Shaping a minibinder for a UPF0102 protein

How can a small protein hold a surface where oily and charged side chains lie close together? This site on KIG90_08890, a UPF0102 protein from Bacteroidales, mixes aromatic rings and methionines with arginines and glutamates. A binder must cover the oily groups while leaving the charged ones with partners or water.

Target sequence: MAQHNTLGAAGEQFAYEFLIREGFIVRERNWTMNHLEVDIIAERNGTFHFVEVKTRSQKNGYDPRRAINRQKQNNLINASRAYCRMCRRMDVNVQYDVILLYGSPDHFEMEYMPGYFRMPLRTYR

Starting minibinder, 67 residues: MSKKELRRKAVEEYGKGIETDDPKEIRELFEKAHELSDKYPGAGFITILKPNGRVKMSAIPLDEDEQ

Predicted structure:
Amino acid sequence: MAQHNTLGAAGEQFAYEFLIREGFIVRERNWTMNHLEVDIIAERNGTFHFVEVKTRSQKNGYDPRRAINRQKQNNLINASRAYCRMCRRMDVNVQYDVILLYGSPDHFEMEYMPGYFRMPLRTYR
Amino acid sequence: MSKKELRRKAVEEYGKGIETDDPKEIRELFEKAHELSDKYPGAGFITILKPNGRVKMSAIPLDEDEQ
């Protein structure tokens, strides 16, 4: 508890509660493997969602199109492959979502961007 | 239809967004955002939950390199 960034921890808790309320099953929080990190891994309707949560005290004109740079996107892709392999669930669809939170725990504004980017290699038909 | 054309269509149709405070419509907007993100891979569908409980879903262009 005392080891976490208070605003960031509050933001992640808010995002977790939102996902539960929306019918997701949360599989992991703060999942790590070989320096790969995912804030929340959730499942809904046969799809694994790898969710990045970013929390800021103020919006300050922040552009959601810049929420995750290319390097972080690649890291999330690698994390999703490693996670699905570890769980022996290579058959599931994967999706990469971003949740942005602005403000404080009492009154966050949340921006949810499902499918922020896609893995370019496979057809999901 | 090309990815760029799909992105333009998404922004044209959903750029102004849909806003509501009705709980049933809010759930439908979150579901719609998932569906639309699959249909329009070059566009981002942002769902904003405001502190007053209102929700707005809208499209923004995410991919500008697909020329």

All structures and outcomes here are computed from models of the interface, not measured. Each step edits the incumbent, meaning the best binder so far.

Problem: Assess whether lysine in place of Leu49, on the binder's second strand, damages predicted binding.

Solution: It does; predicted binding suffers. Neither version has a reliable placement on the target, so contacts cannot say why. Leucine stays.

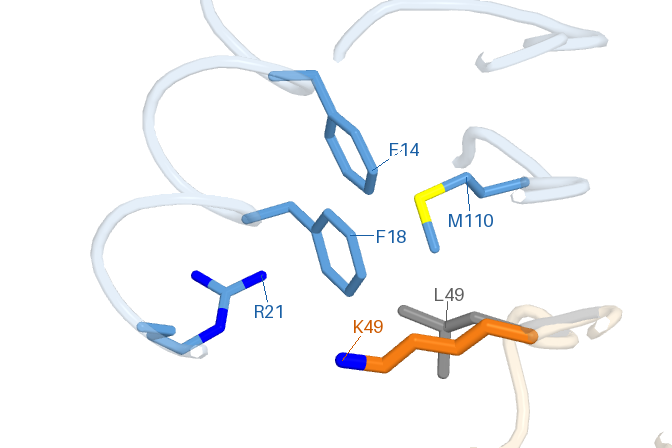
Lysine in place of Leu49, with the old side chain gray, the new one orange, and target Phe14, Phe18, Arg21 and Met110 blue. Each close-up shows one of several predicted models, with close polar atoms joined by dashes; some don't hold up in repeat predictions, and the text doesn't count them.

Problem: Is tyrosine in place of Phe30, on the second helix, likely to harm binding?

Solution: No, it is likely beneficial. The binder now takes a credible position, with Tyr30 against target Phe18 and Glu22. A ring tipped with a hydroxyl plausibly suits this pairing of aromatic and acidic neighbours. This design becomes the incumbent.

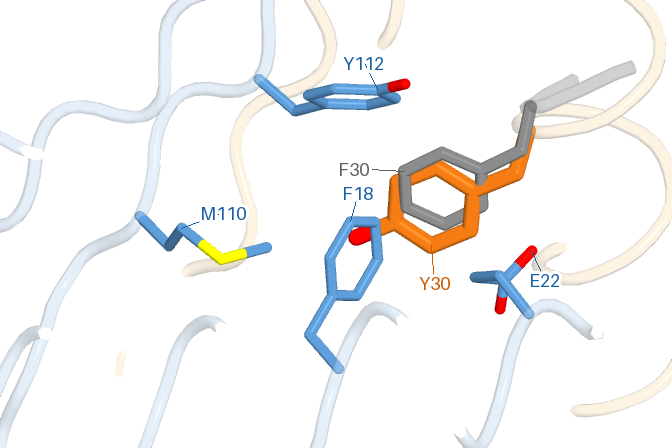
Tyrosine in place of Phe30, with target Phe18, Glu22, Met110 and Tyr112.

Problem: Do isoleucine in place of Leu49 and alanine in place of loop residue Leu62 undermine the incumbent?

Solution: Yes, predicted binding falls sharply. In the incumbent, Leu49 rests against target Phe14 and Met110 and shares a backbone hydrogen bond with the latter, while Leu62 meets target Tyr116. The variant cannot be placed reliably, and neither edit can be blamed alone. Both are dropped.

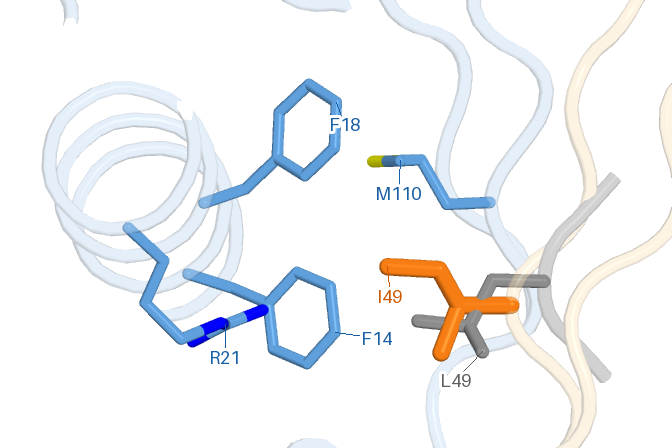
Isoleucine in place of Leu49, with target Phe14, Phe18, Arg21 and Met110.

Problem: Assess whether serine in place of Leu49 damages modelled binding.

Solution: It does; modelled binding suffers, and the binder's position becomes uncertain. Small, polar serine probably cannot cover target Phe14 and Met110 as leucine does.

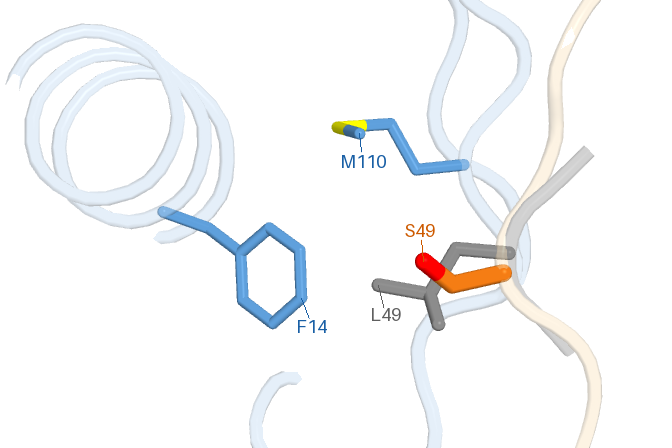
Serine in place of Leu49, overlaid on the incumbent's pose, with target Phe14 and Met110.

Problem: Is valine in place of Leu49 likely to harm binding?

Solution: Yes, it is likely very harmful, and no dependable arrangement emerges. Valine is oily but shorter than leucine, which suggests that meeting target Phe14 and Met110 takes reach as well as hydrophobicity.

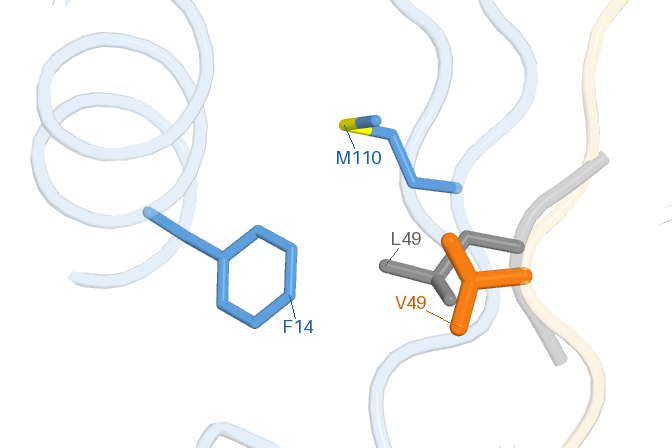
Valine in place of Leu49, overlaid on the incumbent's pose, with target Phe14 and Met110.

Problem: Does tyrosine in place of His34, on the second helix, undermine what the incumbent does well?

Solution: Yes, it weakens predicted binding. His34 lies against target Tyr112 and Pro114, whereas the variant has no trustworthy placement. The larger ring may fit that space poorly, and histidine stays.

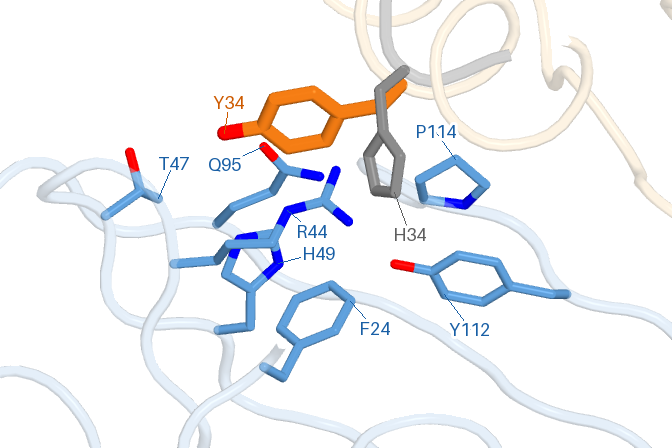
Tyrosine in place of His34, with target residues including Arg44, Gln95, Tyr112 and Pro114.

Problem: Assess whether histidine in place of Pro51, in the loop after the second strand, damages computed binding.

Solution: It does; computed binding declines. Pro51 sits against target His107 and Glu109, and with histidine the docking is in doubt. Proline restricts the backbone and may hold this loop in a useful shape.

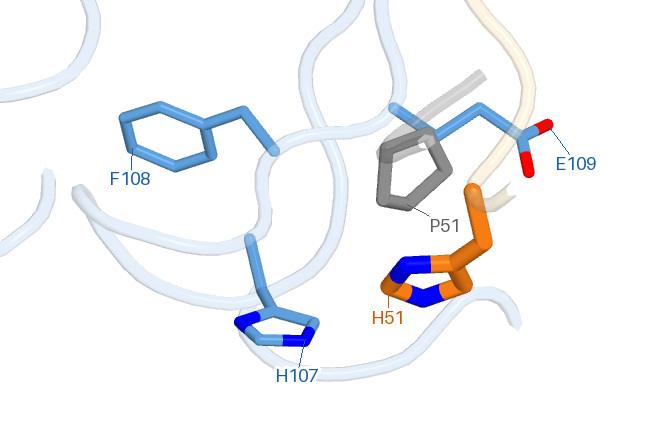
Histidine in place of Pro51, overlaid on the incumbent's pose, with target His107, Phe108 and Glu109.

Problem: Are arginine in place of Glu31, on the second helix, and phenylalanine in place of Leu49 likely to harm binding?

Solution: Yes, they are likely very harmful. Glu31 forms a salt bridge with target Arg44, which another arginine would tend to repel. Phenylalanine may also crowd target Phe14 and Met110. The complex is uncertain, and the two effects cannot be separated.

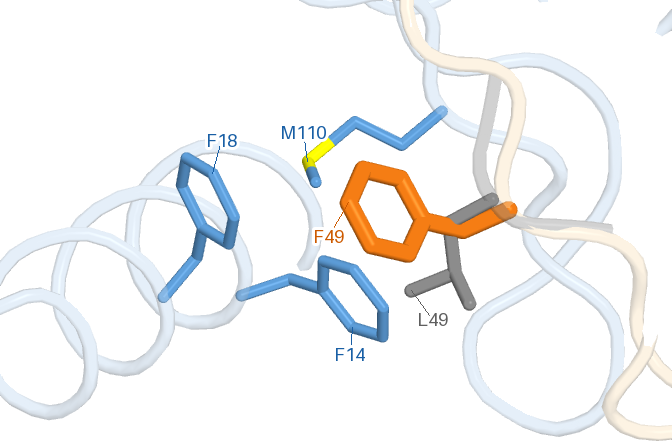
Phenylalanine in place of Leu49, with target Phe14, Phe18 and Met110.

Problem: Does leucine in place of Lys50, on the second strand, undermine the incumbent?

Solution: Yes, predicted binding is poorer, with no convincing placement. Lys50 only grazes target Phe108, so its contacts do not explain the loss. Lysine stays.

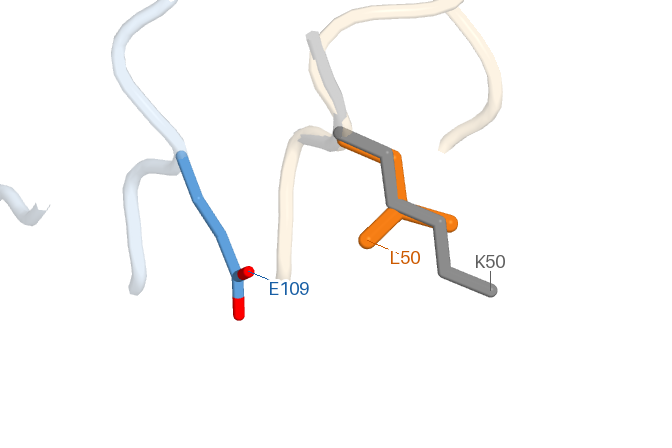
Leucine in place of Lys50, with target Glu109.

Problem: Assess whether glutamine in place of Tyr30, together with phenylalanine in place of Leu49, damages predicted binding.

Solution: It does; predicted binding suffers, and the fit becomes uncertain. Glutamine removes the ring lying against target Phe18 and Glu22, while phenylalanine changes the shape offered to target Phe14 and Met110. Either could be responsible.

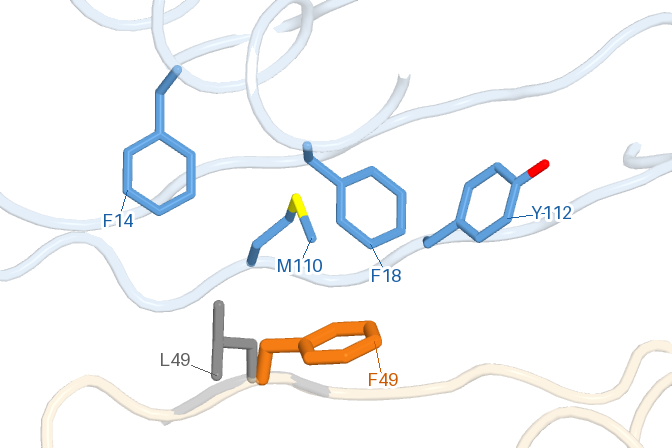
Phenylalanine in place of Leu49, with target Phe14, Phe18, Met110 and Tyr112.

Problem: Is glutamine in place of Thr47, on the binder's second strand, likely to harm binding?

Solution: Yes, it is likely very harmful, leaving no reliable complex. Thr47 pairs with target Tyr112 through a backbone hydrogen bond, which glutamine could also make in principle. Threonine's branched side chain favors an extended strand, so it may help keep that backbone aligned.

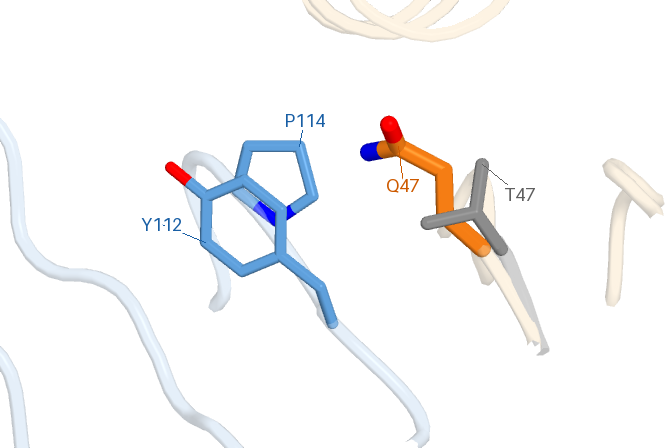
Glutamine in place of binder Thr47, with target Tyr112 and Pro114.

Problem: Does leucine in place of Pro51 undermine the incumbent?

Solution: Yes, it severely undermines modelled binding. Proline's contacts with target His107 and Glu109 give way to an unsettled placement. Since both histidine and leucine fare worse, proline's compact, rigid ring seems to matter.

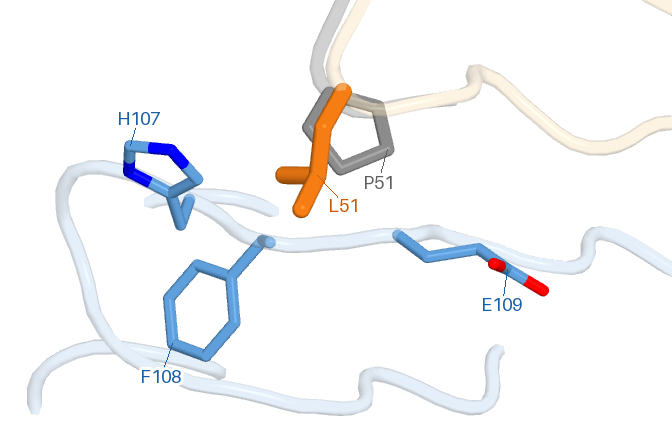
Leucine in place of Pro51, overlaid on the incumbent's pose, with target His107, Phe108 and Glu109.

Problem: Assess whether methionine in place of Phe45 and isoleucine in place of Leu49, both on the second strand, damage predicted binding.

Solution: They do; predicted binding suffers. Phe45 only brushes target Tyr112, Met113 and Pro114, while Leu49 nestles against target Phe14 and Met110. Isoleucine branches nearer the backbone and may fit less well, but paired edits and a doubtful placement leave the cause open.

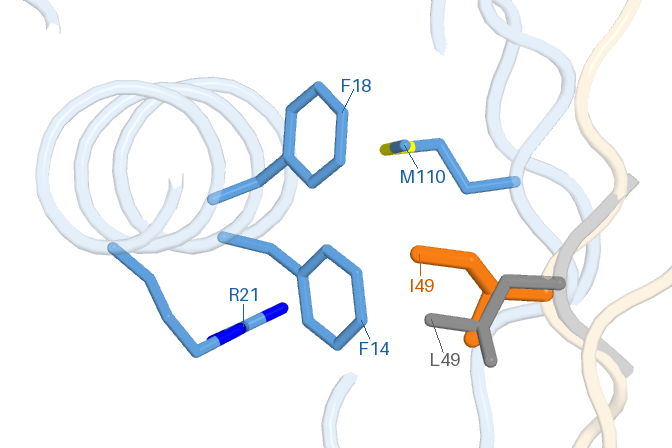
Isoleucine in place of Leu49, with target Phe14, Phe18, Arg21 and Met110.

Problem: Is tyrosine in place of Leu62, in the loop after the third strand, likely to harm binding?

Solution: No, it is likely highly beneficial. Leu62 lies against target Tyr116, whereas Tyr62 only skims target Arg65, which hardly explains so large a gain. Binder Ile60 newly meets target Met113, so a shift in the surrounding interface may contribute. Tyr62 joins Tyr30 in the incumbent.

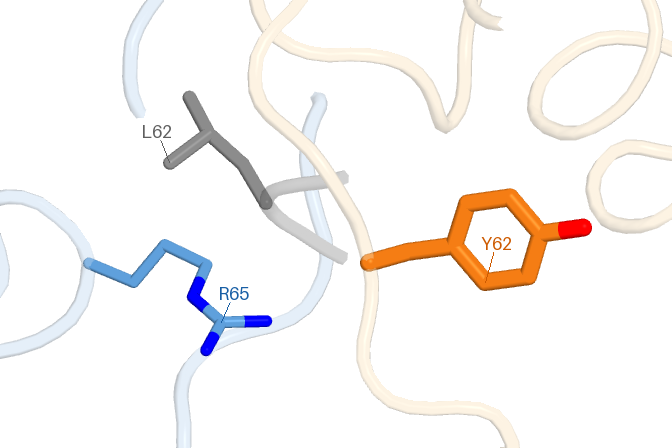
Tyrosine in place of Leu62, with the old binder overlaid on the new pose and target Arg65 drawn.

Problem: Do lysine in place of Arg27, on the second helix, and leucine in place of Gly44, on the second strand, undermine the incumbent?

Solution: No, they build on it, and predicted binding improves. Arg27 has no steady contact, and Lys27 lightly touches target Arg21 and Glu22. Where Gly44 grazes target Met119, Leu44 presses against target Arg65, Met113 and Tyr116. Binder Tyr62 also settles against target Arg65, while Ile60 leaves target Met113. Leucine filling space that glycine leaves empty is a plausible explanation, though neither edit is tested alone. Both carry forward.

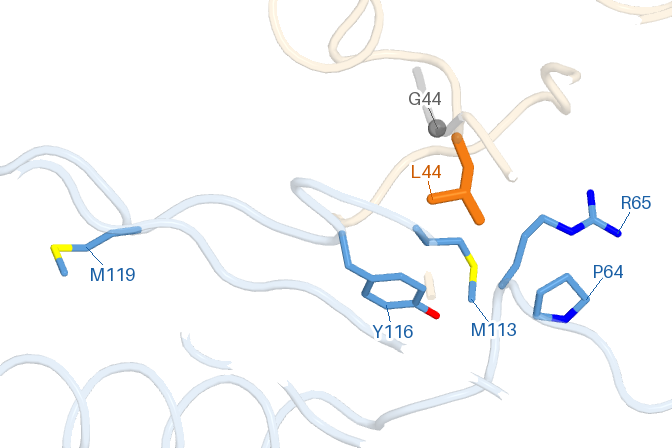
Leucine in place of Gly44, with target Pro64, Arg65, Met113, Tyr116 and Met119.

Problem: Assess whether lysine in place of His34 and valine in place of Phe45 damage computed binding.

Solution: They do; computed binding suffers. His34 now rests against target Arg44 and Tyr112 and hydrogen bonds to that arginine. Lys34 instead meets and hydrogen bonds to target Gln95, and binder Glu31 loses its salt bridge to target Arg44. Val45 keeps phenylalanine's glancing contacts. Binder Ser37 and Thr47 gain hydrogen bonds to the target backbone at Pro114 and Tyr112 respectively, and Leu44 reaches target Pro64. The losses around Arg44 may outweigh these gains, and both edits are dropped.

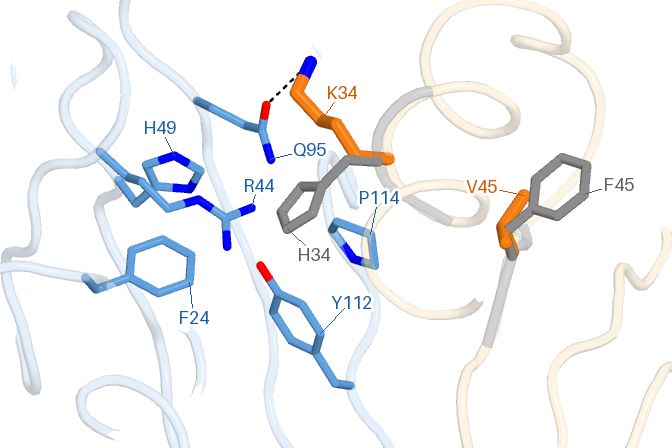
Lysine in place of His34 and valine in place of Phe45, with target residues including Arg44, Gln95, Tyr112 and Pro114.

Problem: In the present incumbent, is valine in place of Leu49 likely to harm binding?

Solution: Yes, it is again likely very harmful. Val49 keeps the packing and backbone bond with target Met110 but loses target Phe14, supporting the idea that reach matters. Elsewhere, binder His34 gains a hydrogen bond to target Tyr112, but Tyr30 parts from that residue and Pro61 loses its bond to target Arg65.

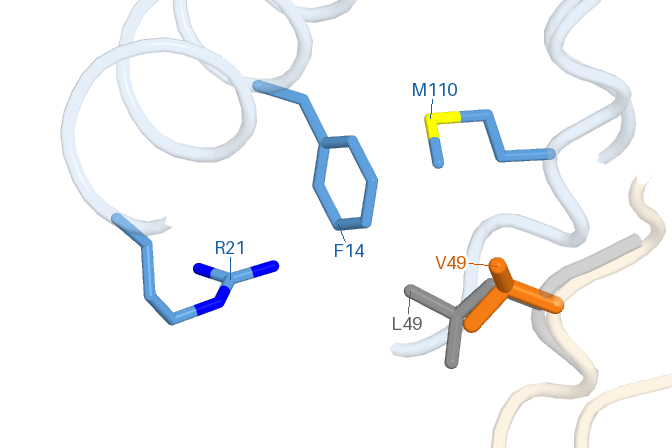
Valine in place of Leu49, with target Phe14, Arg21 and Met110.

Problem: Do methionine in place of Tyr30 and glutamate in place of Pro61, on the third strand, undermine the incumbent?

Solution: Yes, predicted binding drops steeply. Met30 still meets target Phe18 and Glu22 but lacks tyrosine's contact with target Tyr112. Pro61's backbone hydrogen bond to target Arg65 dwindles to a faint touch from Glu61, despite the opposite charges, and binder Leu44 loses that arginine too. Either edit may be responsible, and neither is kept.

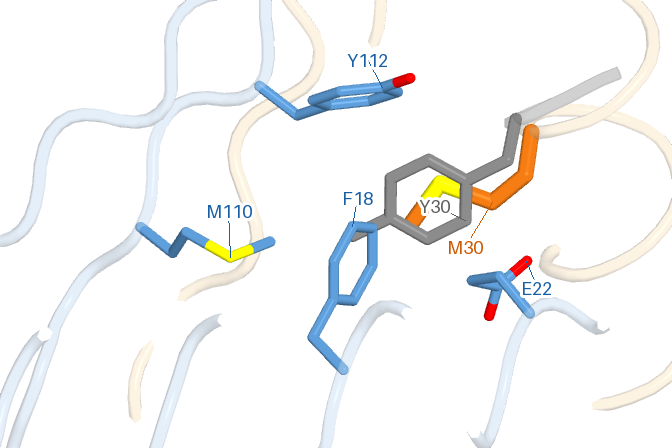
Methionine in place of Tyr30, with target Phe18, Glu22, Met110 and Tyr112.

The best design overall carries lysine in place of Arg27, tyrosine in place of Phe30, leucine in place of Gly44 and tyrosine in place of Leu62. Its interface is modelled with confidence, and its predicted binding is far better than the starting design's.

Final sequence: MSKKELRRKAVEEYGKGIETDDPKEIKELYEKAHELSDKYPGALFITILKPNGRVKMSAIPYDEDEQ

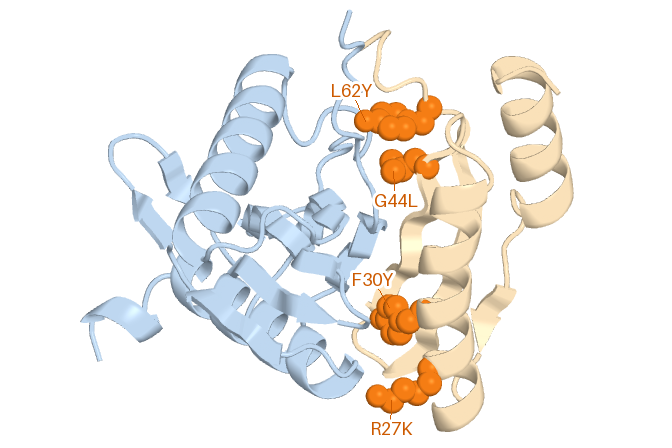
The final complex, with the target pale blue, the binder pale orange and the side chains that differ from the start as orange spheres.

The predictions favor a binder strand that pairs with the target's backbone, Thr47 with target Tyr112 and Leu49 with target Met110. Threonine suits position 47, and leucine at 49 has the length to reach target Phe14. Along the same strand, oily Leu44, Ile46 and Ile48 cover a stretch that includes target Glu109, Glu111, Met113 and Tyr116. Just beyond it, compact Pro51 meets target His107.

On the helix, they favor tyrosine at 30 against target Phe18, Glu22 and Tyr112, and an acid at 31 with histidine at 34 to engage target Arg44. Binder Asp38 adds a salt bridge to target Arg118, though no step tests it. Binder Ile60, Pro61 and Tyr62 gather around target Arg65, with the tyrosine also hydrogen bonding to the backbone of target Tyr116.

The predictions argue against shorter or polar side chains at binder position 49, tyrosine at 34, glutamine at 47, leucine at 50 and giving up proline at 51. They also disfavor combinations that surrender contacts with target Arg44 or Arg65, even when new hydrogen bonds appear elsewhere.